Q: The target is a Methylobacterium protein containing a class 1 helix-hairpin-helix DNA-binding motif: MASASTAAEPAASGTSIDLNTASVEELNALGAGMIGRRIIAFRPYASPEDLVNRRVLKRSDFEVIKTAITVR

The starting binder is an antibody Fv: VH: QVQLQESGPGLVKPSETLSVTCTVSGGSISSGSVYWGWIRQPPGKGLEWIGSILGSGTPHYNPSLKSRVTISVDTSKNQFSLKLSSVTAADTAVYYCARDFRDDDDDDDDSPPGVFEHWGQGTLVTVSS VL: DIQMTQSPSTLSASVGDSVTITCRASQSVDDLLAWYQQKPGKAPKLLIYKASTLQSGVPSRFSGSGSGTEFTLTISSLQPDDFATYYCQQVWFLPFTFGQGTKLEIK

Computed backbone of the complex, before any changes:
């Protein structure tokens, strides 16, 4: 999305989880294990790639979740 | 080789602000996704992580100190600094600055933030009236 | 906060002995556990990261094991240089937390 607006959370892709606002439960459900508290602890994120560039997650875990996550 | 050195006043009065600066040599503080940390150790006691900052300026603080701590980067001087406000005698400690460990030889380096290989020598800051 | 509990707090041993120091986390920290050595008046020195990966330049008589909540540092064939205080540190949760330390003393 070219704008920074998050007004239209994608309901049809309701599996697209915002790294900066998602709950621990939503993050833990992504399929990479109990990563939620760790992801929340390293907020904020400028892009999903921050997870690996800042070594918050292993690259293998990022590959599992990358299509289900976003940064708004 | 990266080297770190702490500097600042060794004596601070209660209720004032403790300030320590870490000067980095042998590498750039602004390089990439490297965290720069502050750790303290009261005399004869264990280690406490105060906080860390990315070279880009994003900080993370120990919640026990969060309301009193500020960590900042000065890329023009290749330094990062710690300020701890409203100090008491409980804040008397050796203050260390440190750089996250990175395995530069491993393209798949998955070393987590918070593991510190490069440490300064430490500087004792005493809080006393 | 994740509490890291080391045992024993103090350990006496002789040169040539093998010793084991234990570190227990109050919750699983996966394998994100580091070990440090600290001598009086000096900064801590990284020995091991990711529970069992030996840092470059650290003698092979140091080894680490464990995952989840239980971790060990083993020093085989102690040398005079090994008498120091040892700390574990978890880096899975913020705040990063250290064990209280184990002082290894010459008997």
């Amino acid at each position: 999305m070219a704008s920074a607006s998050t007004a239209a959370e994608p309901a049809a892709s309701g599996t697209s989880i915002d790294l900066n606002t998602a709950s621990v439960e939503e993050l833990n459900a992504l399929g990479a294990g109990m990563i939620g508290r760790r992801i929340i602890a390293f907020r904020p994120y400028a892009s999903p790639e921050d997870l690996v560039n800042r070594r918050v997650l292993k690259r293998s875990d990022f590959e599992v979740i990358k299509t289900a996550i976003t940064v708004r | 080789q990266v080297q770190l050195q702490e500097s600042g006043p060794g004596l601070v009065k209660p209720s004032e602000t403790l300030s320590v600066t870490c000067t980095v040599s042998g590498g750039s503080i602004s390089s990439g996704s490297v965290y720069w940390g502050w750790i303290r150790q009261p005399p004869g006691k264990g280690l406490e992580w105060i906080g860390s900052i990315l070279g880009s300026g994003t900080p993370h603080y120990n919640p026990s100190l969060k309301s009193r701590v500020t960590i900042s980067v000065d890329t023009s001087k290749n330094q990062f600094s710690l300020k701890l406000s409203s100090v008491t005698a409980a804040d008397t400690a050796v203050y260390y600055c440190a750089r996250d460990f990175r395995d530069d030889d491993d393209d798949d380096d998955d070393s987590p933030p918070g593991v510190f290989e490069h440490w300064g020598q430490g500087t004792l800051v005493t809080v006393s009236s | 906060d994740i509490q890291m509990t080391q045992s024993p707090s103090t350990l006496s041993a002789s040169v040539g002995d093998s010793v084991t120091i234990t570190c227990r986390a109050s919750q699983s920290v996966d394998d994100l556990l580091a070990w440090y050595q600290q001598k009086p008046g000096k900064a801590p020195k990284l020995l091991i990261y990711k529970a069992s990966t030996l840092q470059s330049g650290v003698p092979s008589r140091f080894s680490g094991s464990g995952s989840g909540t239980e971790f060990t540092l083993t020093i085989s064939s102690l040398q005079p240089d090994d008498f120091a205080t040892y700390y574990c540190q978890q880096v899975w949760f913020l705040p990063f937390t250290f064990g209280q330390g184990t002082k290894l003393e010459i008997k």

Where do they meet?

A: At an arginine-rich patch, where the light chain covers the target's helical Arg37, Arg38, Ala41 and Phe42, and the heavy chain meets Phe42, Arg54 and Arg55. Binder residues carry H: or L:, target residues have no prefix, and numbering is sequential along each chain. All structures and binding effects here, however plausible, are computed rather than measured.

Q: Taking the best design so far as the baseline, is H:Y35K/H:P113G/L:L94F a stronger or weaker binder?

A: Weaker, by prediction, with no reliable pose. In the baseline, H:Tyr35 (CDR-H1), H:Pro113 (CDR-H3) and L:Leu94 (CDR-L3) all touch Phe42, and the tyrosine hydrogen-bonds to Arg54. Lysine may repel that arginine, while glycine may loosen the loop.

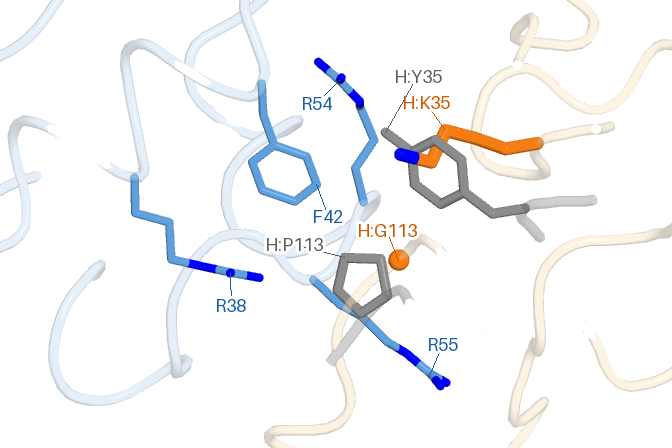
H:P113G and H:Y35K near Arg38, Phe42, Arg54 and Arg55, with old side chains gray, new ones orange and target residues blue. Each close-up shows one of several predicted models, with close polar atoms joined by dashes; the text follows the consensus of the predictions, so the two can differ.

Q: Does H:Y35K/H:R102I/L:L94I retain less affinity than the baseline?

A: Yes, it is predicted to retain less. Replacing H:Arg102 in CDR-H3 removes a positive charge beside Arg55, but lysine adds one near Arg54, and isoleucine reshapes the contact with Ala41 and Phe42. With the pose uncertain, these effects cannot be separated.

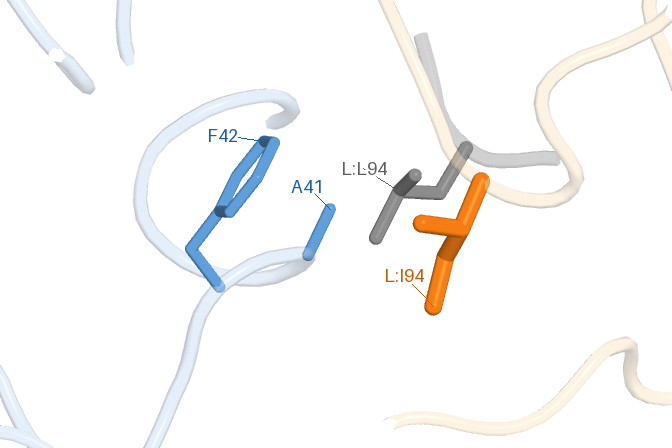
L:L94I beside Ala41 and Phe42.

Q: Where does H:S111L/H:P113L/L:F93S stand relative to the baseline?

A: Far behind in predicted binding, and it cannot be placed reliably. H:Ser111 only grazes Arg55, but H:Pro113 rests against Phe42 and Arg55, and L:Phe93 against Arg37. Losing the rigid proline and the aromatic ring could weaken both chains' hold.

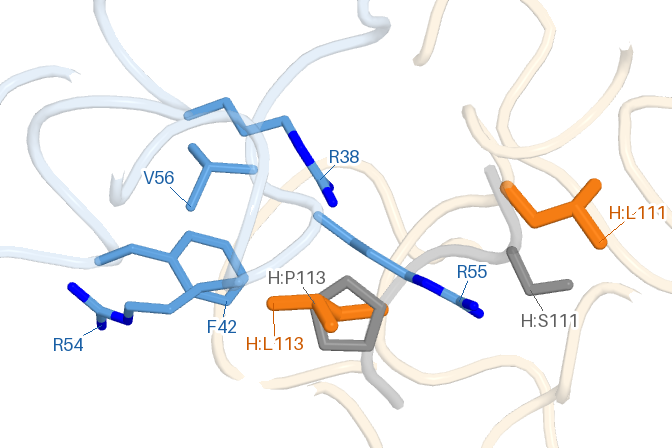
H:P113L and H:S111L near Phe42, Arg54 and Arg55.

Q: Is L:Q27Y/L:V91H/L:W92G likely to gain or lose affinity?

A: It is expected to lose a great deal. In the baseline, L:Gln27 of CDR-L1 hydrogen-bonds to Arg37, while L:Val91 and L:Trp92 of CDR-L3 hold Arg38 through backbone hydrogen bonds. No dependable pose emerges, perhaps because glycine removes the ring lying against Arg38 and slackens that backbone.

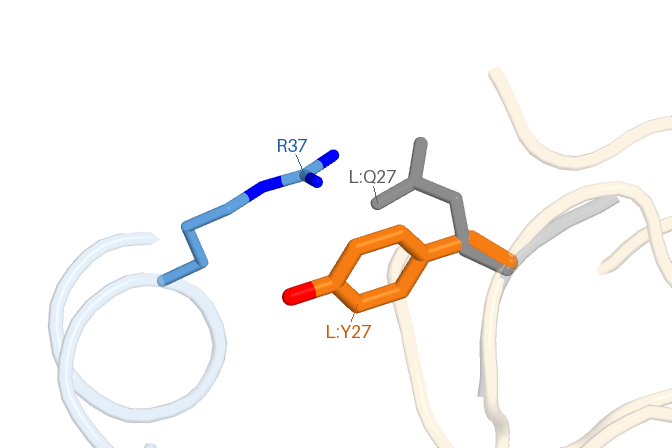
L:Q27Y beside Arg37, with the mutant laid onto the baseline pose.

Q: Does H:P113L/L:L32A/L:F93S make this a weaker binder?

A: Yes, far weaker in the prediction, with no settled pose. L:Leu32 in CDR-L1 only brushes Arg38, so suspicion falls on the other mutations, which again disturb packing against Phe42, Arg55 and Arg37.

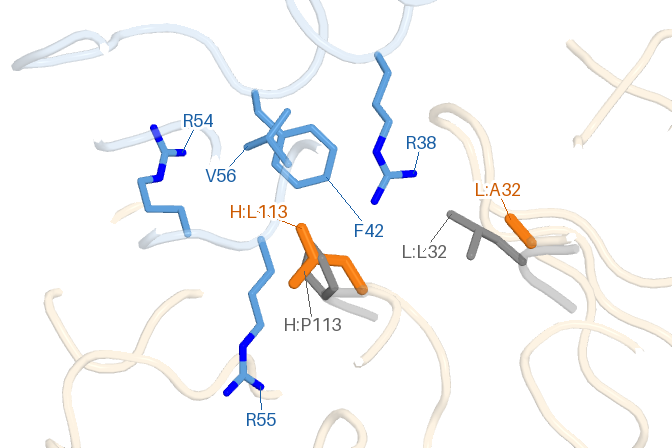
H:P113L and L:L32A near Arg38, Phe42 and Arg55.

Q: With H:F101L/L:F93V, would binding suffer?

A: No, predicted binding improves, and this becomes the baseline. H:Phe101 in CDR-H3 has no steady contact, whereas leucine makes a backbone hydrogen bond to Arg55. L:Val93 keeps the packing against Arg37 and adds Ala41. Smaller hydrophobic side chains may let both loops settle closer, though neither mutation is isolated.

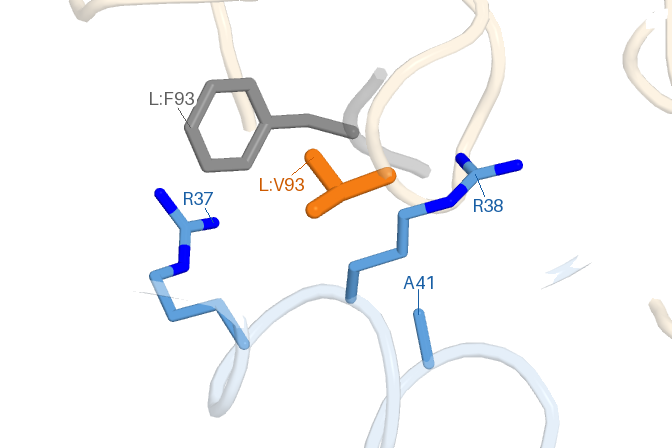
L:F93V beside Arg37, Arg38 and Ala41.

Q: Would you call H:P113L/L:L32D stronger or weaker?

A: Much weaker, as modelled. Aspartate near Arg38 looks complementary, but it comes with the loss of the proline against Phe42 and Arg55. Without a trustworthy pose, there is no evidence that a salt bridge forms.

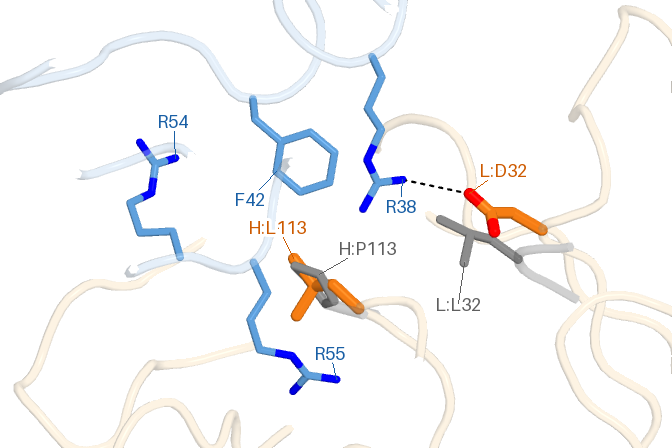
H:P113L and L:L32D near Arg38, Phe42 and Arg55.

Q: Does H:L101W/H:D109Y/H:S111N, all in CDR-H3, retain less affinity?

A: No, predicted affinity is about the same, so the baseline stays. Tryptophan trades the backbone bond to Arg55 for packing, and tyrosine trades a salt bridge with Arg55 for contact with Lys58. H:Asn111 and H:Asp100 gain hydrogen bonds to Arg55, and H:Arg102 leaves it. Gains and losses seem to cancel.

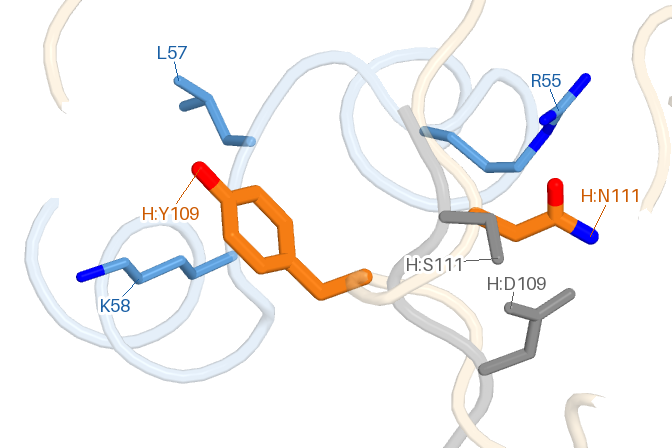
H:D109Y and H:S111N near Arg55, Leu57 and Lys58, with the baseline laid onto the mutant's pose.

Q: Where does H:D100A/H:L101D/L:L32V stand?

A: Behind the baseline in predicted binding. H:Ala100 gains a backbone hydrogen bond to Arg55, H:Asp101 keeps one, and L:Val32 skims Arg38 as leucine does. H:Tyr35 shifts its bond to the Arg54 backbone, and H:Asp108 reaches Ser60. These contacts do not explain the loss.

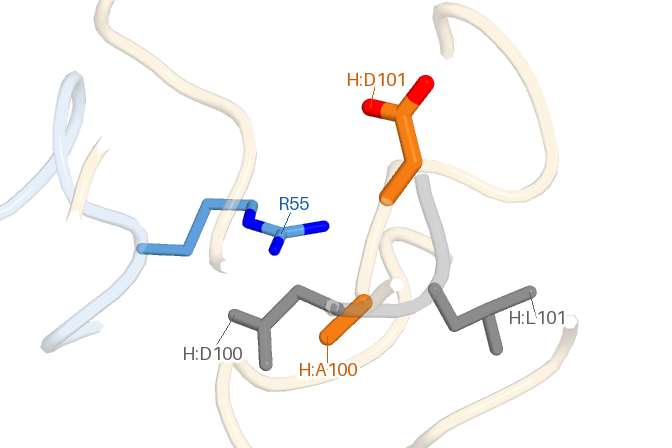
H:L101D and H:D100A beside Arg55.

Q: Should H:D110Q/H:P113R gain or lose affinity?

A: It is predicted to lose heavily, and its placement is uncertain. H:Asp110 in CDR-H3 hardly reaches Arg55, but removing its charge while putting arginine in the proline's place probably makes the loop a poorer match for this positive surface.

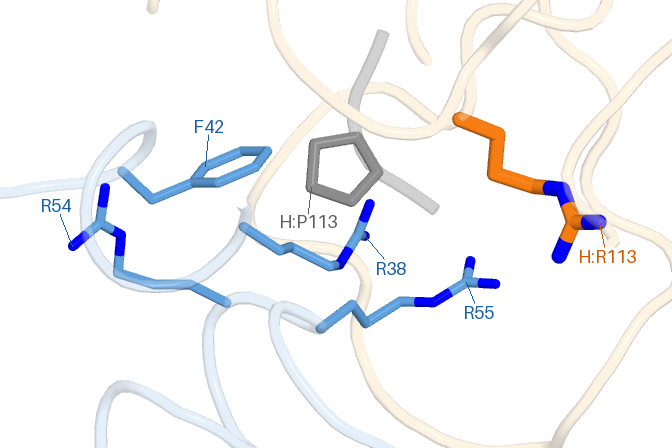
H:P113R among Arg38, Phe42, Arg54 and Arg55.

Q: Is H:Y35L/H:P113L/L:W92Y a weaker binder?

A: Yes, far weaker by computation, without a convincing pose. Leucine cannot supply the hydrogen bond from H:Tyr35 to Arg54, tyrosine offers Arg38 a smaller ring than L:Trp92, and the proline against Phe42 is gone. Any of these could contribute.

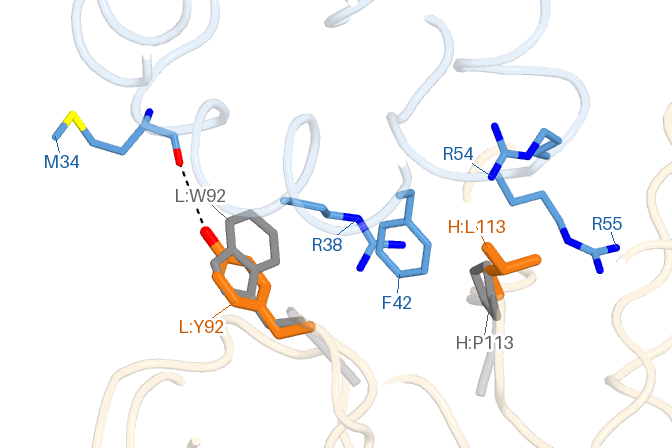
H:P113L and L:W92Y near Met34, Arg38, Phe42 and Arg55.

Q: Would binding suffer with H:S33G/H:Y35K/L:L94D?

A: Yes, predicted binding suffers badly. In the baseline's CDR-H1, H:Ser33 makes a backbone bond to Arg55 and H:Tyr35 bonds to Arg54, while L:Leu94 touches Ala41. The mutant's pose is unresolved, but lysine near arginines and aspartate against a nonpolar spot both seem ill suited.

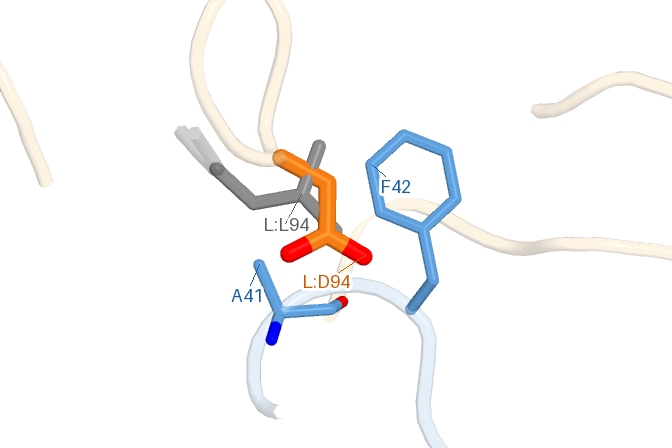
L:L94D beside Ala41 and Phe42.

Q: Is H:G57E/H:D110Y/H:S111N stronger or weaker?

A: Much stronger in the prediction, and it becomes the baseline. Where aspartate only grazes Arg55, H:Tyr110 lies against Arg55, Leu57 and Lys58, and hydrogen-bonds to Arg38 and the backbones of Arg55 and Val56. H:Asn111 keeps serine's backbone bond to Arg55, H:Pro112 gains one, and H:Arg102 no longer crowds that like charge. H:Glu57 in CDR-H2 merely brushes Arg54. Tyrosine's broad ring and polar tip make it the likeliest cause, though it is not tested alone.

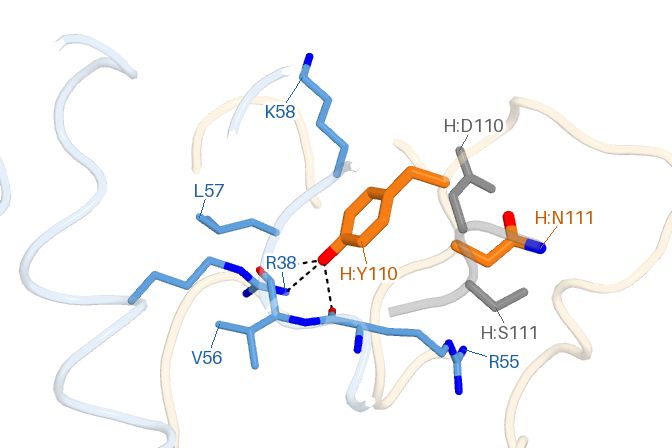
H:D110Y and H:S111N with Arg38, Arg55, Val56, Leu57 and Lys58.

Q: Does H:Y35N/H:H60E/L:L32F retain less affinity?

A: No, it is predicted to hold more, and it is the new baseline. In CDR-H2, H:His60 touches Phe42 and hydrogen-bonds to Arg54, whereas glutamate forms a salt bridge with that arginine. L:Phe32 lies against Arg38, which leucine scarcely reaches, and H:Asp105 pairs with Arg59. Together these gains apparently outweigh the lost bond from H:Tyr35 to the Arg54 backbone and some lost packing on Arg54 and Arg55.

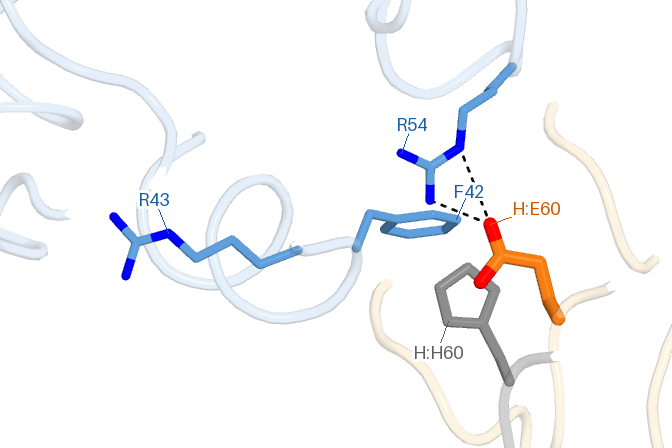
H:H60E near Phe42, Arg43 and Arg54.

Q: Where does H:N35S/H:D103E/L:L94Y stand?

A: Far behind, as computed. H:Ser35 stays marginal, H:Glu103 in CDR-H3 adds a salt bridge to Arg55, and L:Tyr94 still touches Phe42. However, H:Asp105 loses its bridge to Arg59 and H:Asp107 a hydrogen bond to Ser60, suggesting that the larger side chains shift the fit of CDR-H3.

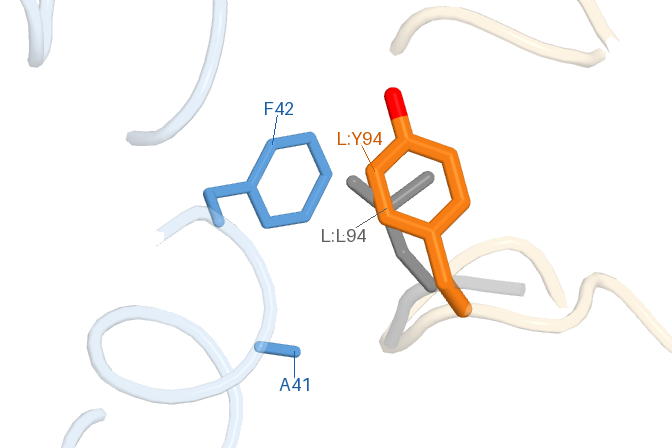
L:L94Y beside Ala41 and Phe42.

Q: Is H:S33N/H:L101Y/H:N111S likely to gain or lose affinity?

A: A large loss is predicted. H:Asn33 remains peripheral and H:Ser111 keeps the backbone bond to Arg55, but H:Tyr101 loses its own. H:Asp103 also parts from Arg55, and H:Asp105 from Arg59. The loop may be rearranging, though bulk alone is a doubtful explanation, since the earlier mutant with H:Trp101 holds level.

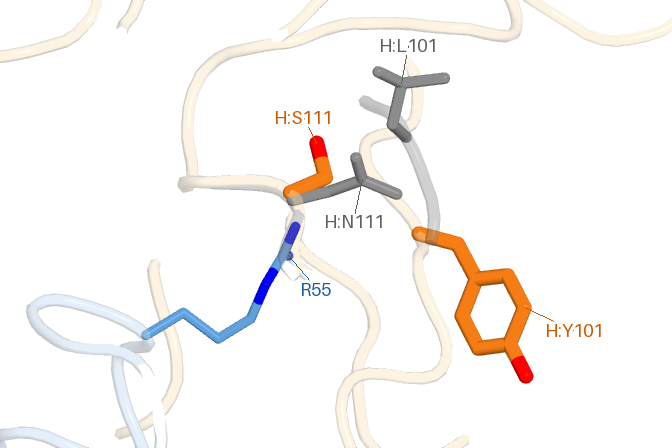
H:N111S and H:L101Y beside Arg55.

Q: Does H:D107E/H:P113L weaken the binder?

A: Yes, greatly, in the prediction. H:Asp107 in CDR-H3 touches Lys58 and hydrogen-bonds to Ser60, while the longer glutamate finds no steady partner. Leucine still meets Phe42 and Arg55, yet the salt bridges to Arg54 and Arg59 disappear. New bridges from L:Asp30 and L:Asp31 to Lys58 apparently cannot compensate.

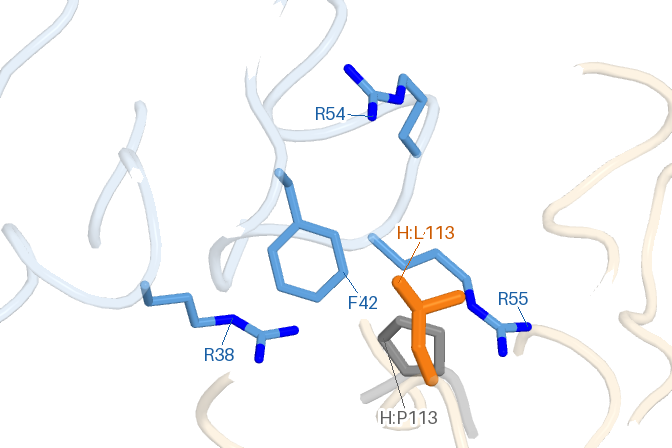
H:P113L among Arg38, Phe42, Arg54 and Arg55.

Q: With L:F32I/L:F96Q, would binding suffer?

A: Yes, modelled binding drops sharply, leaving no clear pose. L:Phe32 lies against Arg38, and L:Phe96 in CDR-L3 against Phe42. Branched isoleucine and polar glutamine probably cannot replace those flat aromatic faces.

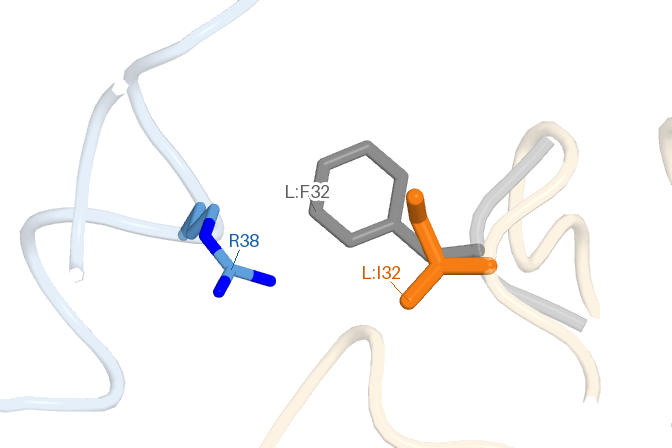
L:F32I beside Arg38.

Q: Which design comes out best overall?

A: The one carrying H:Y35N/H:G57E/H:H60E/H:F101L/H:D110Y/H:S111N/L:L32F/L:F93V. It is predicted to bind far better than the start, with a confidently modelled interface. Its sequence is: VH: QVQLQESGPGLVKPSETLSVTCTVSGGSISSGSVNWGWIRQPPGKGLEWIGSILGSETPEYNPSLKSRVTISVDTSKNQFSLKLSSVTAADTAVYYCARDLRDDDDDDDYNPPGVFEHWGQGTLVTVSS VL: DIQMTQSPSTLSASVGDSVTITCRASQSVDDFLAWYQQKPGKAPKLLIYKASTLQSGVPSRFSGSGSGTEFTLTISSLQPDDFATYYCQQVWVLPFTFGQGTKLEIK

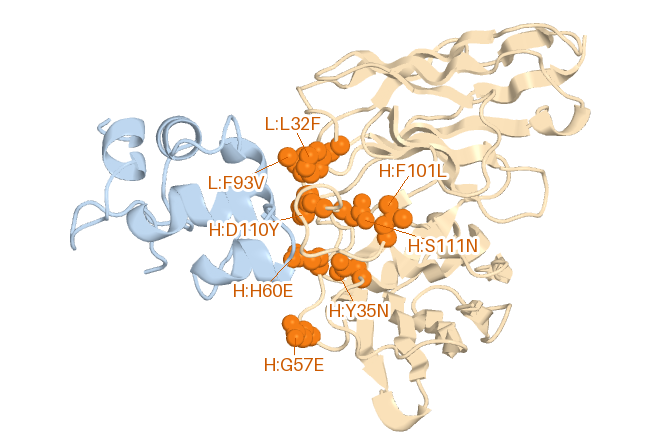
The final complex, with the target pale blue, the binder pale orange and side chains that differ from the start as orange spheres.

Q: What does this target want from a binder?

A: The predictions favor well-placed acids: H:Glu60 at Arg54, H:Asp100 at Arg55, H:Asp105 at Arg59 and the short H:Asp107 at Ser60. They also favor aromatic rings against long basic side chains, with H:Tyr110 across Leu57 and Lys58, and L:Phe32 and L:Trp92 on Arg38. Around Ala41 and Phe42 they favor nonpolar residues, namely L:Val93, L:Leu94, L:Phe96 and H:Pro113. Loop shape seems to matter too, since backbone hydrogen bonds from CDR-H3 hold Arg55 and those from CDR-L3 hold Arg38.

They disfavor added positive charge near the arginines and the loss of those aromatic faces. Every mutant replacing H:Pro113, L:Trp92 or L:Leu94 falls behind, although each carries other mutations, so the role of any single residue remains an inference.